The target is a DUF3263 domain-containing protein from Rhodococcus sp. 4CII: MDMSRVDGFDSSMLEFARRWLPFGGPRAGDILVEFGMTVTQYELRLLALIDSTDSRTMPEADRAKLRAQLVERDSNRRPHLAQP

The starting nanobody, numbered sequentially along its chain: QVQLVESGGGVVQPGRSLRLSCAASGSDTYIYAMGWYRQAPGKQRELVASIRSIGGRTNYADSVKGRFTISRDNSKNTMYLQMNSLKPEDTAVYYCYALVIKLLGPRDLELADYWGQGTQVTVSS

Co-folded model of the target and the binder:
């Protein structure tokens, strides 16, 4: 696994997420065109990134707003616990 | 890799309380959710309680609602299950569980399950 490529890709995702913050986040089509990902894949990856070193270069106000949007979206997702 | 270490099990009388702890350790992974499962002899393992890392949303099995409380201390990376008003039917091995997001590369991730070794809770008069 090439962690350097993961970091570059992750920086692109964080910047994309930041650009969409004023609009309530990107739509599924925007995510697919930009990254080739489903909304679920995108949101799960952002959840993993939000408290990482990469996200800490984001202004704190933007990071807090992104976290709030992710919390809201996660509240509608069923828990995926110990089941396929 | 994530490692889960449970503690706090034991033998208690009905109506008493126990607090289970699960310390999570590991590097460079995101714990999406944690929870407690239990398995009584001859029965299937069942979810007792879960907690989401973001937002702290909890979920409980109907049989424990109002008696058990799950919580998490992110500063210690430790999850707790406060078990009050214990009943004989709560007797089981209790397992700590974590659902982890693993980043495998660009556009590639997986959800991985991690389990503790279990701690025995016995409720008997």

All structures and binding effects described here are computed predictions, not measurements.

The first trial makes I54L and R107Y in the starting design, the initial template, and is predicted to diminish binding. The binder's Ile54, in CDR2, lies against target Leu47, Arg67, Val71 and Asp74. Its Arg107, in CDR3, rests on target Phe9, Phe35 and Met37 and hydrogen-bonds to the Phe35 backbone. Tyrosine may lack the reach for that bond, but the variant has no reliable pose to show which mutation matters.

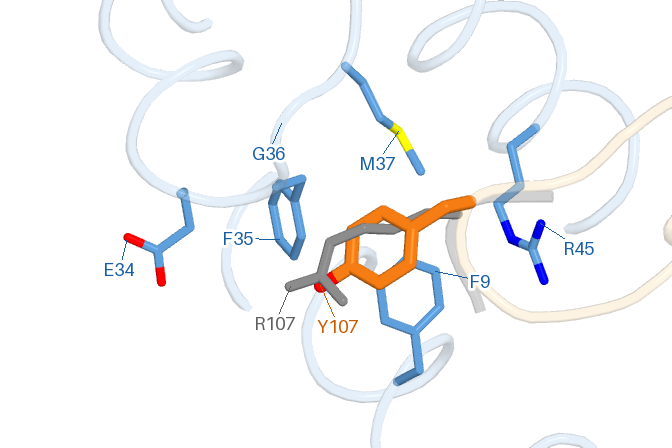
R107Y near target Phe9, Phe35 and Met37, with the old side chain gray, the new one orange and target residues blue. Dashes in these pictures mark polar contacts in a single prediction; the discussion ignores those that don't recur across predictions.

Trial 2 pairs I101F with L109Y, for a large predicted loss. In the template's CDR3, Ile101 covers target Leu44 and Ala48, and Leu109 meets target Gln41, Leu44 and Arg45. The variant cannot be placed with confidence; rings may be too bulky against this helix.

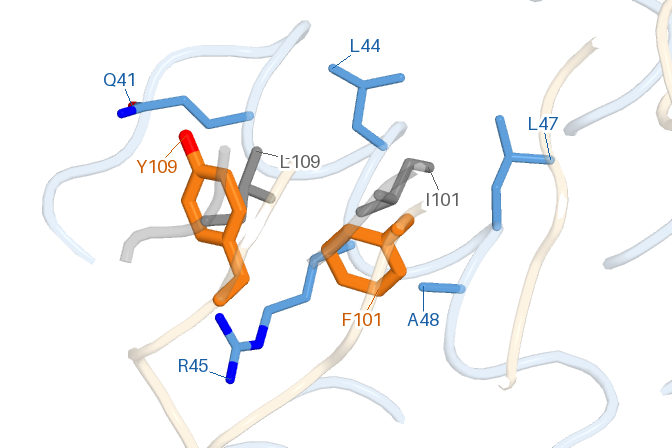
I101F and L109Y, laid onto the template's pose, beside target Gln41, Leu44, Arg45 and Ala48.

With R52H and L103W in trial 3, predicted affinity is far lower. The binder's Arg52, in CDR2, forms a salt bridge with target Asp74, hydrogen-bonds to the Asp74 and Arg77 backbones and leans on Pro79. CDR3's Leu103 sits on target Arg45 and Ala48. The new pose is uncertain, but a shorter, mostly neutral histidine is unlikely to sustain the salt bridge.

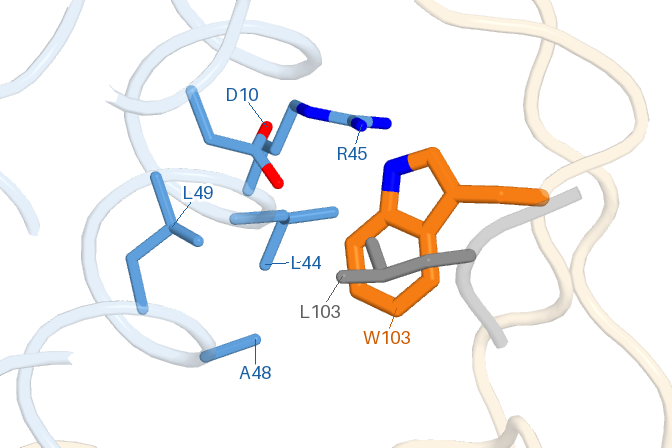
L103W beside target Arg45, Ala48 and Leu49.

Trial 4, S50L with L103P, is predicted to bind worse. Ser50, in CDR2, only grazes target Leu81, and no dependable model shows whether leucine fits there. Proline at binder position 103 restricts the backbone and may give up leucine's packing on the target helix.

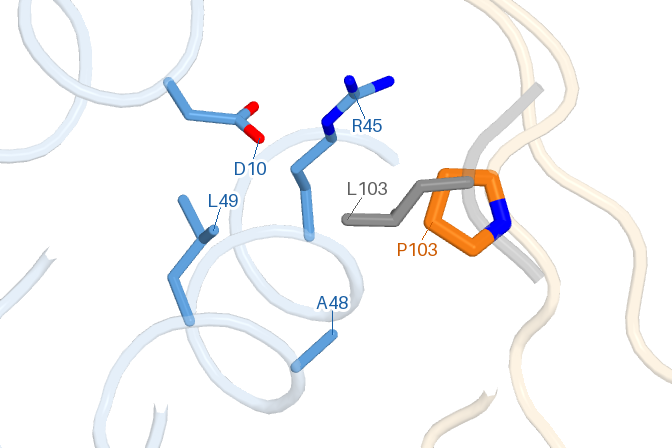
L103P beside target Arg45 and Ala48.

R52F and L103Y, in trial 5, are predicted to diminish binding sharply, again leaving the pose unresolved. Phenylalanine can neither pair with target Asp74 nor donate side-chain hydrogen bonds. As in trial 3, however, removal of the binder's Arg52 comes with a ring at 103, so the effects cannot be separated.

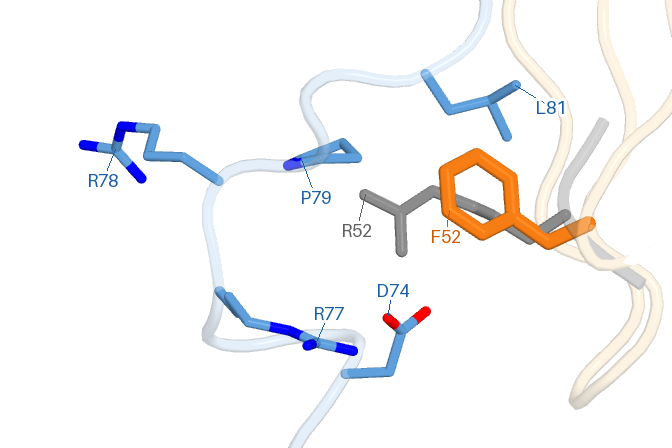
R52F among target Asp74, Arg77 and Pro79.

Trial 6 introduces Y30K and A33L in CDR1 and is predicted to boost binding. The binder's Tyr30 touches target Leu47 and Ala48, whereas Lys30 keeps only Ala48. Binder Ala33 scarcely reaches target Leu81, but Leu33 packs against it, while binder Tyr97 and Leu99 lose that contact. Closer hydrophobic packing from position 33 could explain the gain, though neither mutation is tested alone. Both enter the template.

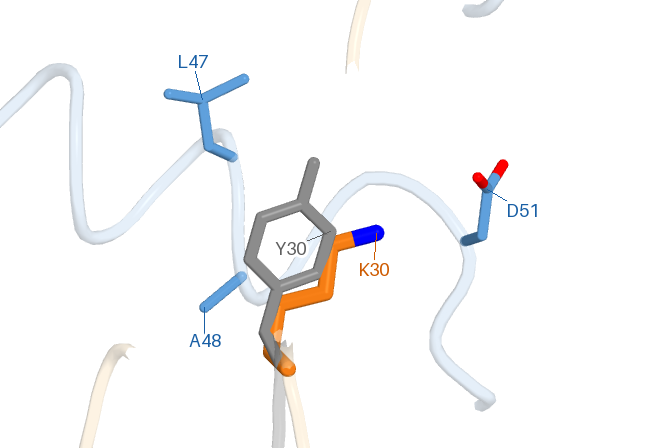
Y30K near target Leu47, Ala48 and Asp51.

In trial 7, I101V and P106V bring a large predicted loss. Valine shortens the binder side chain covering target Leu44 and Ala48. Replacing CDR3's Pro106, which rests on target Phe9, may also loosen the loop. Without a trustworthy pose, both explanations are tentative.

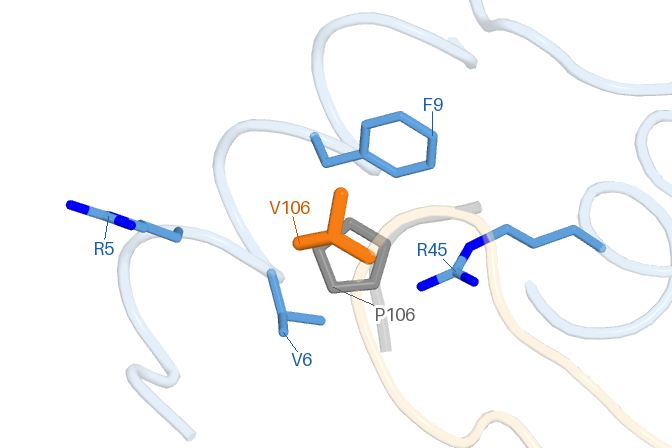
P106V near target Arg5, Val6 and Phe9.

Trial 8 combines Y97I and L111Y in CDR3 and is predicted to bind much worse. The binder's Tyr97 packs against target Ala82 and hydrogen-bonds to its backbone, a bond an isoleucine side chain cannot make. Tyrosine may also crowd the spot where binder Leu111 meets target Leu44, though the variant's placement is unclear.

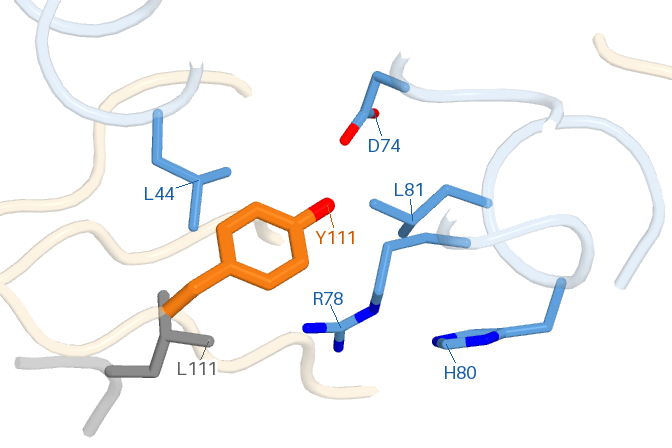
L111Y among target Leu44, His80 and Leu81.

For L103S with D108H, trial 9, predicted affinity is much lower and no firm pose emerges. Serine offers little of the surface that binder Leu103 lays on target Arg45 and Ala48. CDR3's Asp108 bonds to Arg45 through its backbone, which histidine retains, but its negative charge may also suit that target arginine.

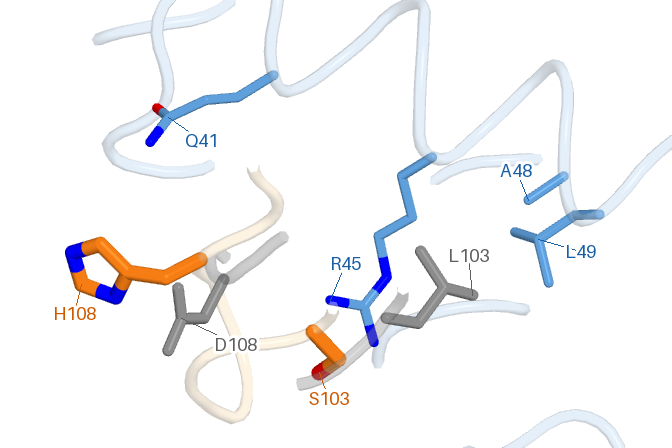
L103S and D108H around target Arg45 and Ala48.

Trial 10 makes L99Y and L109F, another large predicted loss without a reliable pose. Leu99, in CDR3, only brushes target His80, so there is little contact to lose. Binder position 109 again receives a ring, hinting that leucine better fits target Gln41, Leu44 and Arg45, although tyrosine at 99 could equally be responsible.

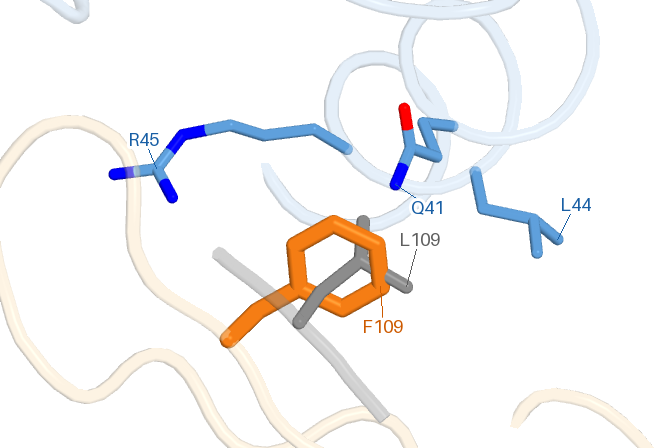
L109F against target Gln41, Leu44 and Arg45.

L33W and D108Q, in trial 11, are predicted to diminish binding greatly. Binder Trp33 lies on target Pro79 instead of Leu81; binder Arg52 loses Pro79, and framework Trp115 loses target Ala82. Gln108 preserves the backbone bond to target Arg45. The large ring may displace its neighbors, and the missing charge at 108 may add to the cost.

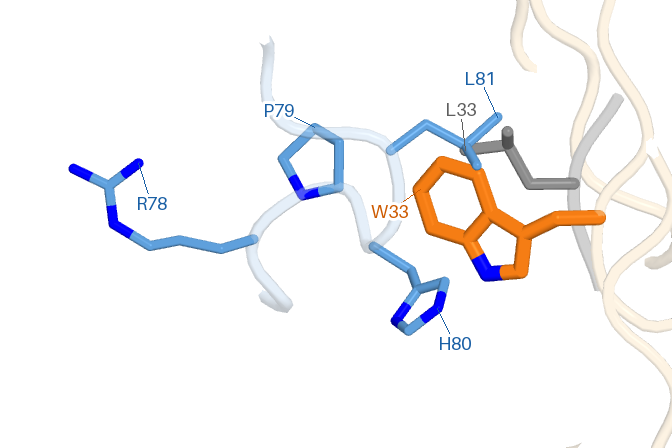
L33W near target Pro79 and Leu81.

Trial 12, K30E with R57M, is predicted to bind worse. Binder Glu30 still touches target Ala48, but brings a negative charge near target Asp51. In CDR2, Met57 merely rests on target Ser75, whose backbone Arg57 hydrogen-bonds to, and binder Ile54 loses target Asp74. Either charge repulsion or the lost bond could account for the result.

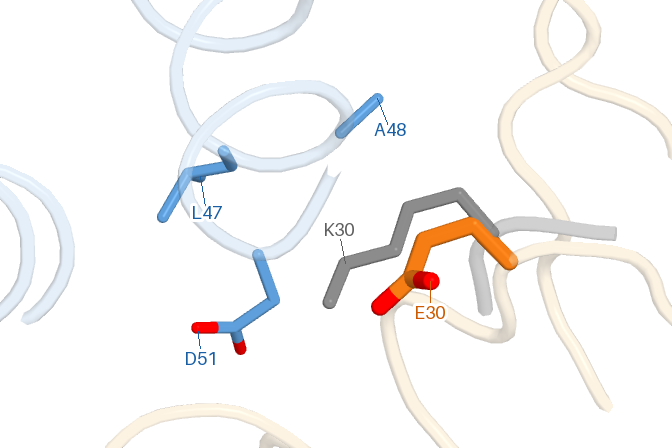
K30E near target Ala48 and Asp51.

Trial 13 joins I54L to L99K and gives a predicted gain. Binder Leu54 keeps target Leu47, Arg67 and Val71 and trades Asp74 for Leu70, a more hydrophobic setting. Where binder Leu99 hardly touches the target, Lys99 lays its chain on Leu81 and hydrogen-bonds to the Gln83 backbone. Nearby, binder Tyr32 gains target Leu81, Leu33 moves from Leu81 to Ala82, and framework Tyr37 exchanges a bond to the Ala82 backbone for packing on Pro84. Binder Arg52 loses its bond to the Asp74 backbone. Both mutations are carried forward. Since I54L also appears in trial 1, that earlier loss may owe more to R107Y, though the templates differ.

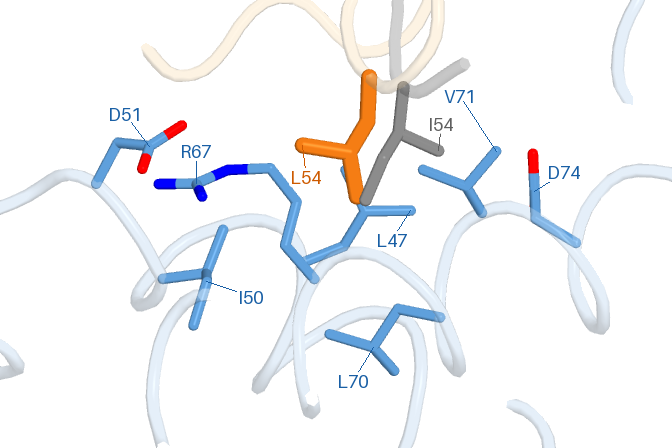
I54L among target Leu47, Arg67, Leu70 and Val71.

With K99T and G105W in trial 14, predicted affinity is far lower. Binder Thr99 touches target His80 but gives up Leu81 and the Gln83 bond. In CDR3, Trp105 barely reaches target Arg45, to which the Gly105 backbone hydrogen-bonds. The pose shifts, and binder Tyr37 returns from target Pro84 to Ala82. Threonine is probably too short, and the loop may need glycine's flexibility.

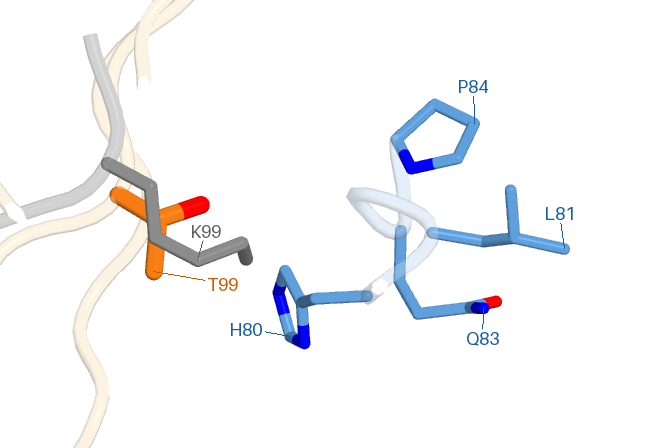
K99T near target His80, Leu81 and Gln83.

Trial 15 makes K99S and D113I and is predicted to bind much worse. Binder Ser99 bonds to the backbone of target Ala82 instead of Gln83 and leaves Leu81, as does binder Leu111. CDR3's Asp113 packs against target Pro84, whereas Ile113 only skims Ala82. Binder Arg52 regains bonds to the target's Asp74 and Arg77 backbones, apparently too little to offset the weaker hold on the target's C-terminal tail.

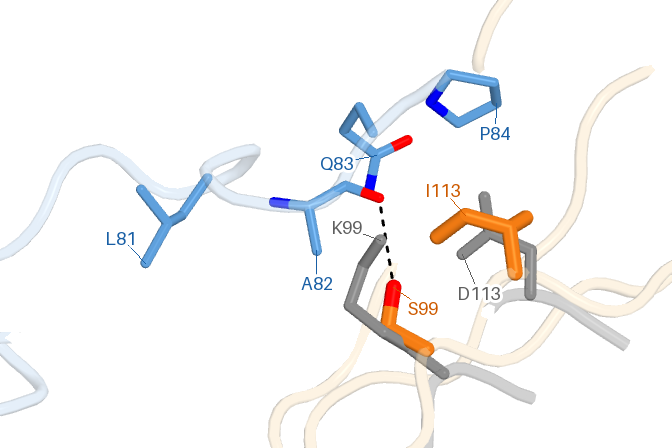
K99S and D113I along target Leu81, Ala82, Gln83 and Pro84.

Trial 16 pairs the reversion L54I with D113E, and the predicted loss is large. Binder Ile54 touches the same target residues as Leu54, and Glu113 stays on target Pro84. Elsewhere, binder Lys99 loses target Leu81 and Trp115 loses Pro84, while Arg52 gains contact with target Asp74. These modest changes do not readily explain so large a drop.

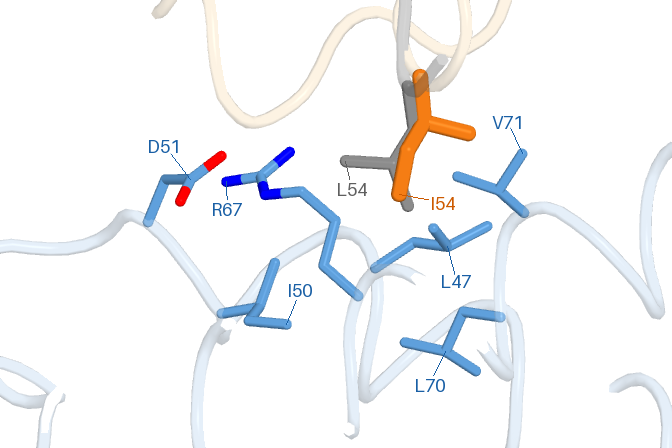
L54I among target Leu47, Arg67, Leu70 and Val71.

The best design is the template from trial 13, carrying Y30K, A33L, I54L and L99K. It is predicted to bind far better than the start, with moderate confidence in its modelled interface.

Its sequence is: QVQLVESGGGVVQPGRSLRLSCAASGSDTKIYLMGWYRQAPGKQRELVASIRSLGGRTNYADSVKGRFTISRDNSKNTMYLQMNSLKPEDTAVYYCYAKVIKLLGPRDLELADYWGQGTQVTVSS

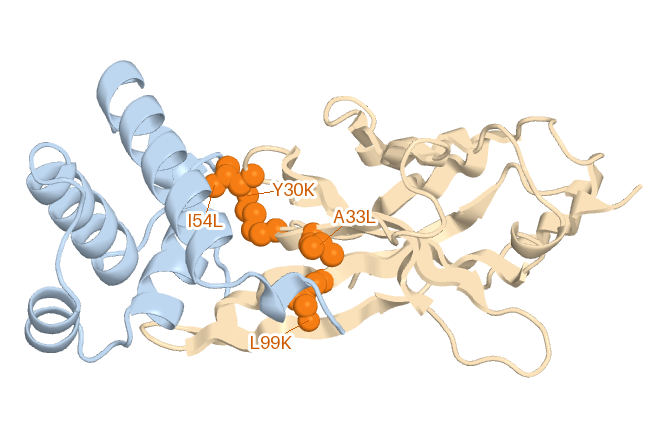
The final complex, with the target pale blue, the binder pale orange and side chains that differ from the start as orange spheres.

Because every trial changes two residues, what the predictions favor at any one position is an inference. On the target helix bearing Leu44, Arg45 and Ala48, they favor aliphatic packing from binder Ile101, Leu103, Leu109 and Leu111, with backbone bonds to Arg45 from Gly105 and Asp108. Binder Pro106 and Arg107 cover target Phe9, and Arg107 also bonds to the Phe35 backbone. Target Asp74 is best served by keeping binder Arg52 for the salt bridge and Tyr32 for a hydrogen bond, while the patch around target Leu47, Leu70 and Val71 suits leucine at binder position 54.

Along the target's tail, from Leu81 to Pro84, the predictions favor a long hydrogen-bond donor such as lysine at binder position 99, leucine at 33 and aspartate at 113, supported by Tyr37, Tyr97 and Trp115. They also lean toward positive side chains at binder positions 30 and 57. They argue against new aromatic rings in CDR3 or at 33, against shortening Lys99, Ile101 or Leu103, and against removing the charge of Arg52 or Asp108.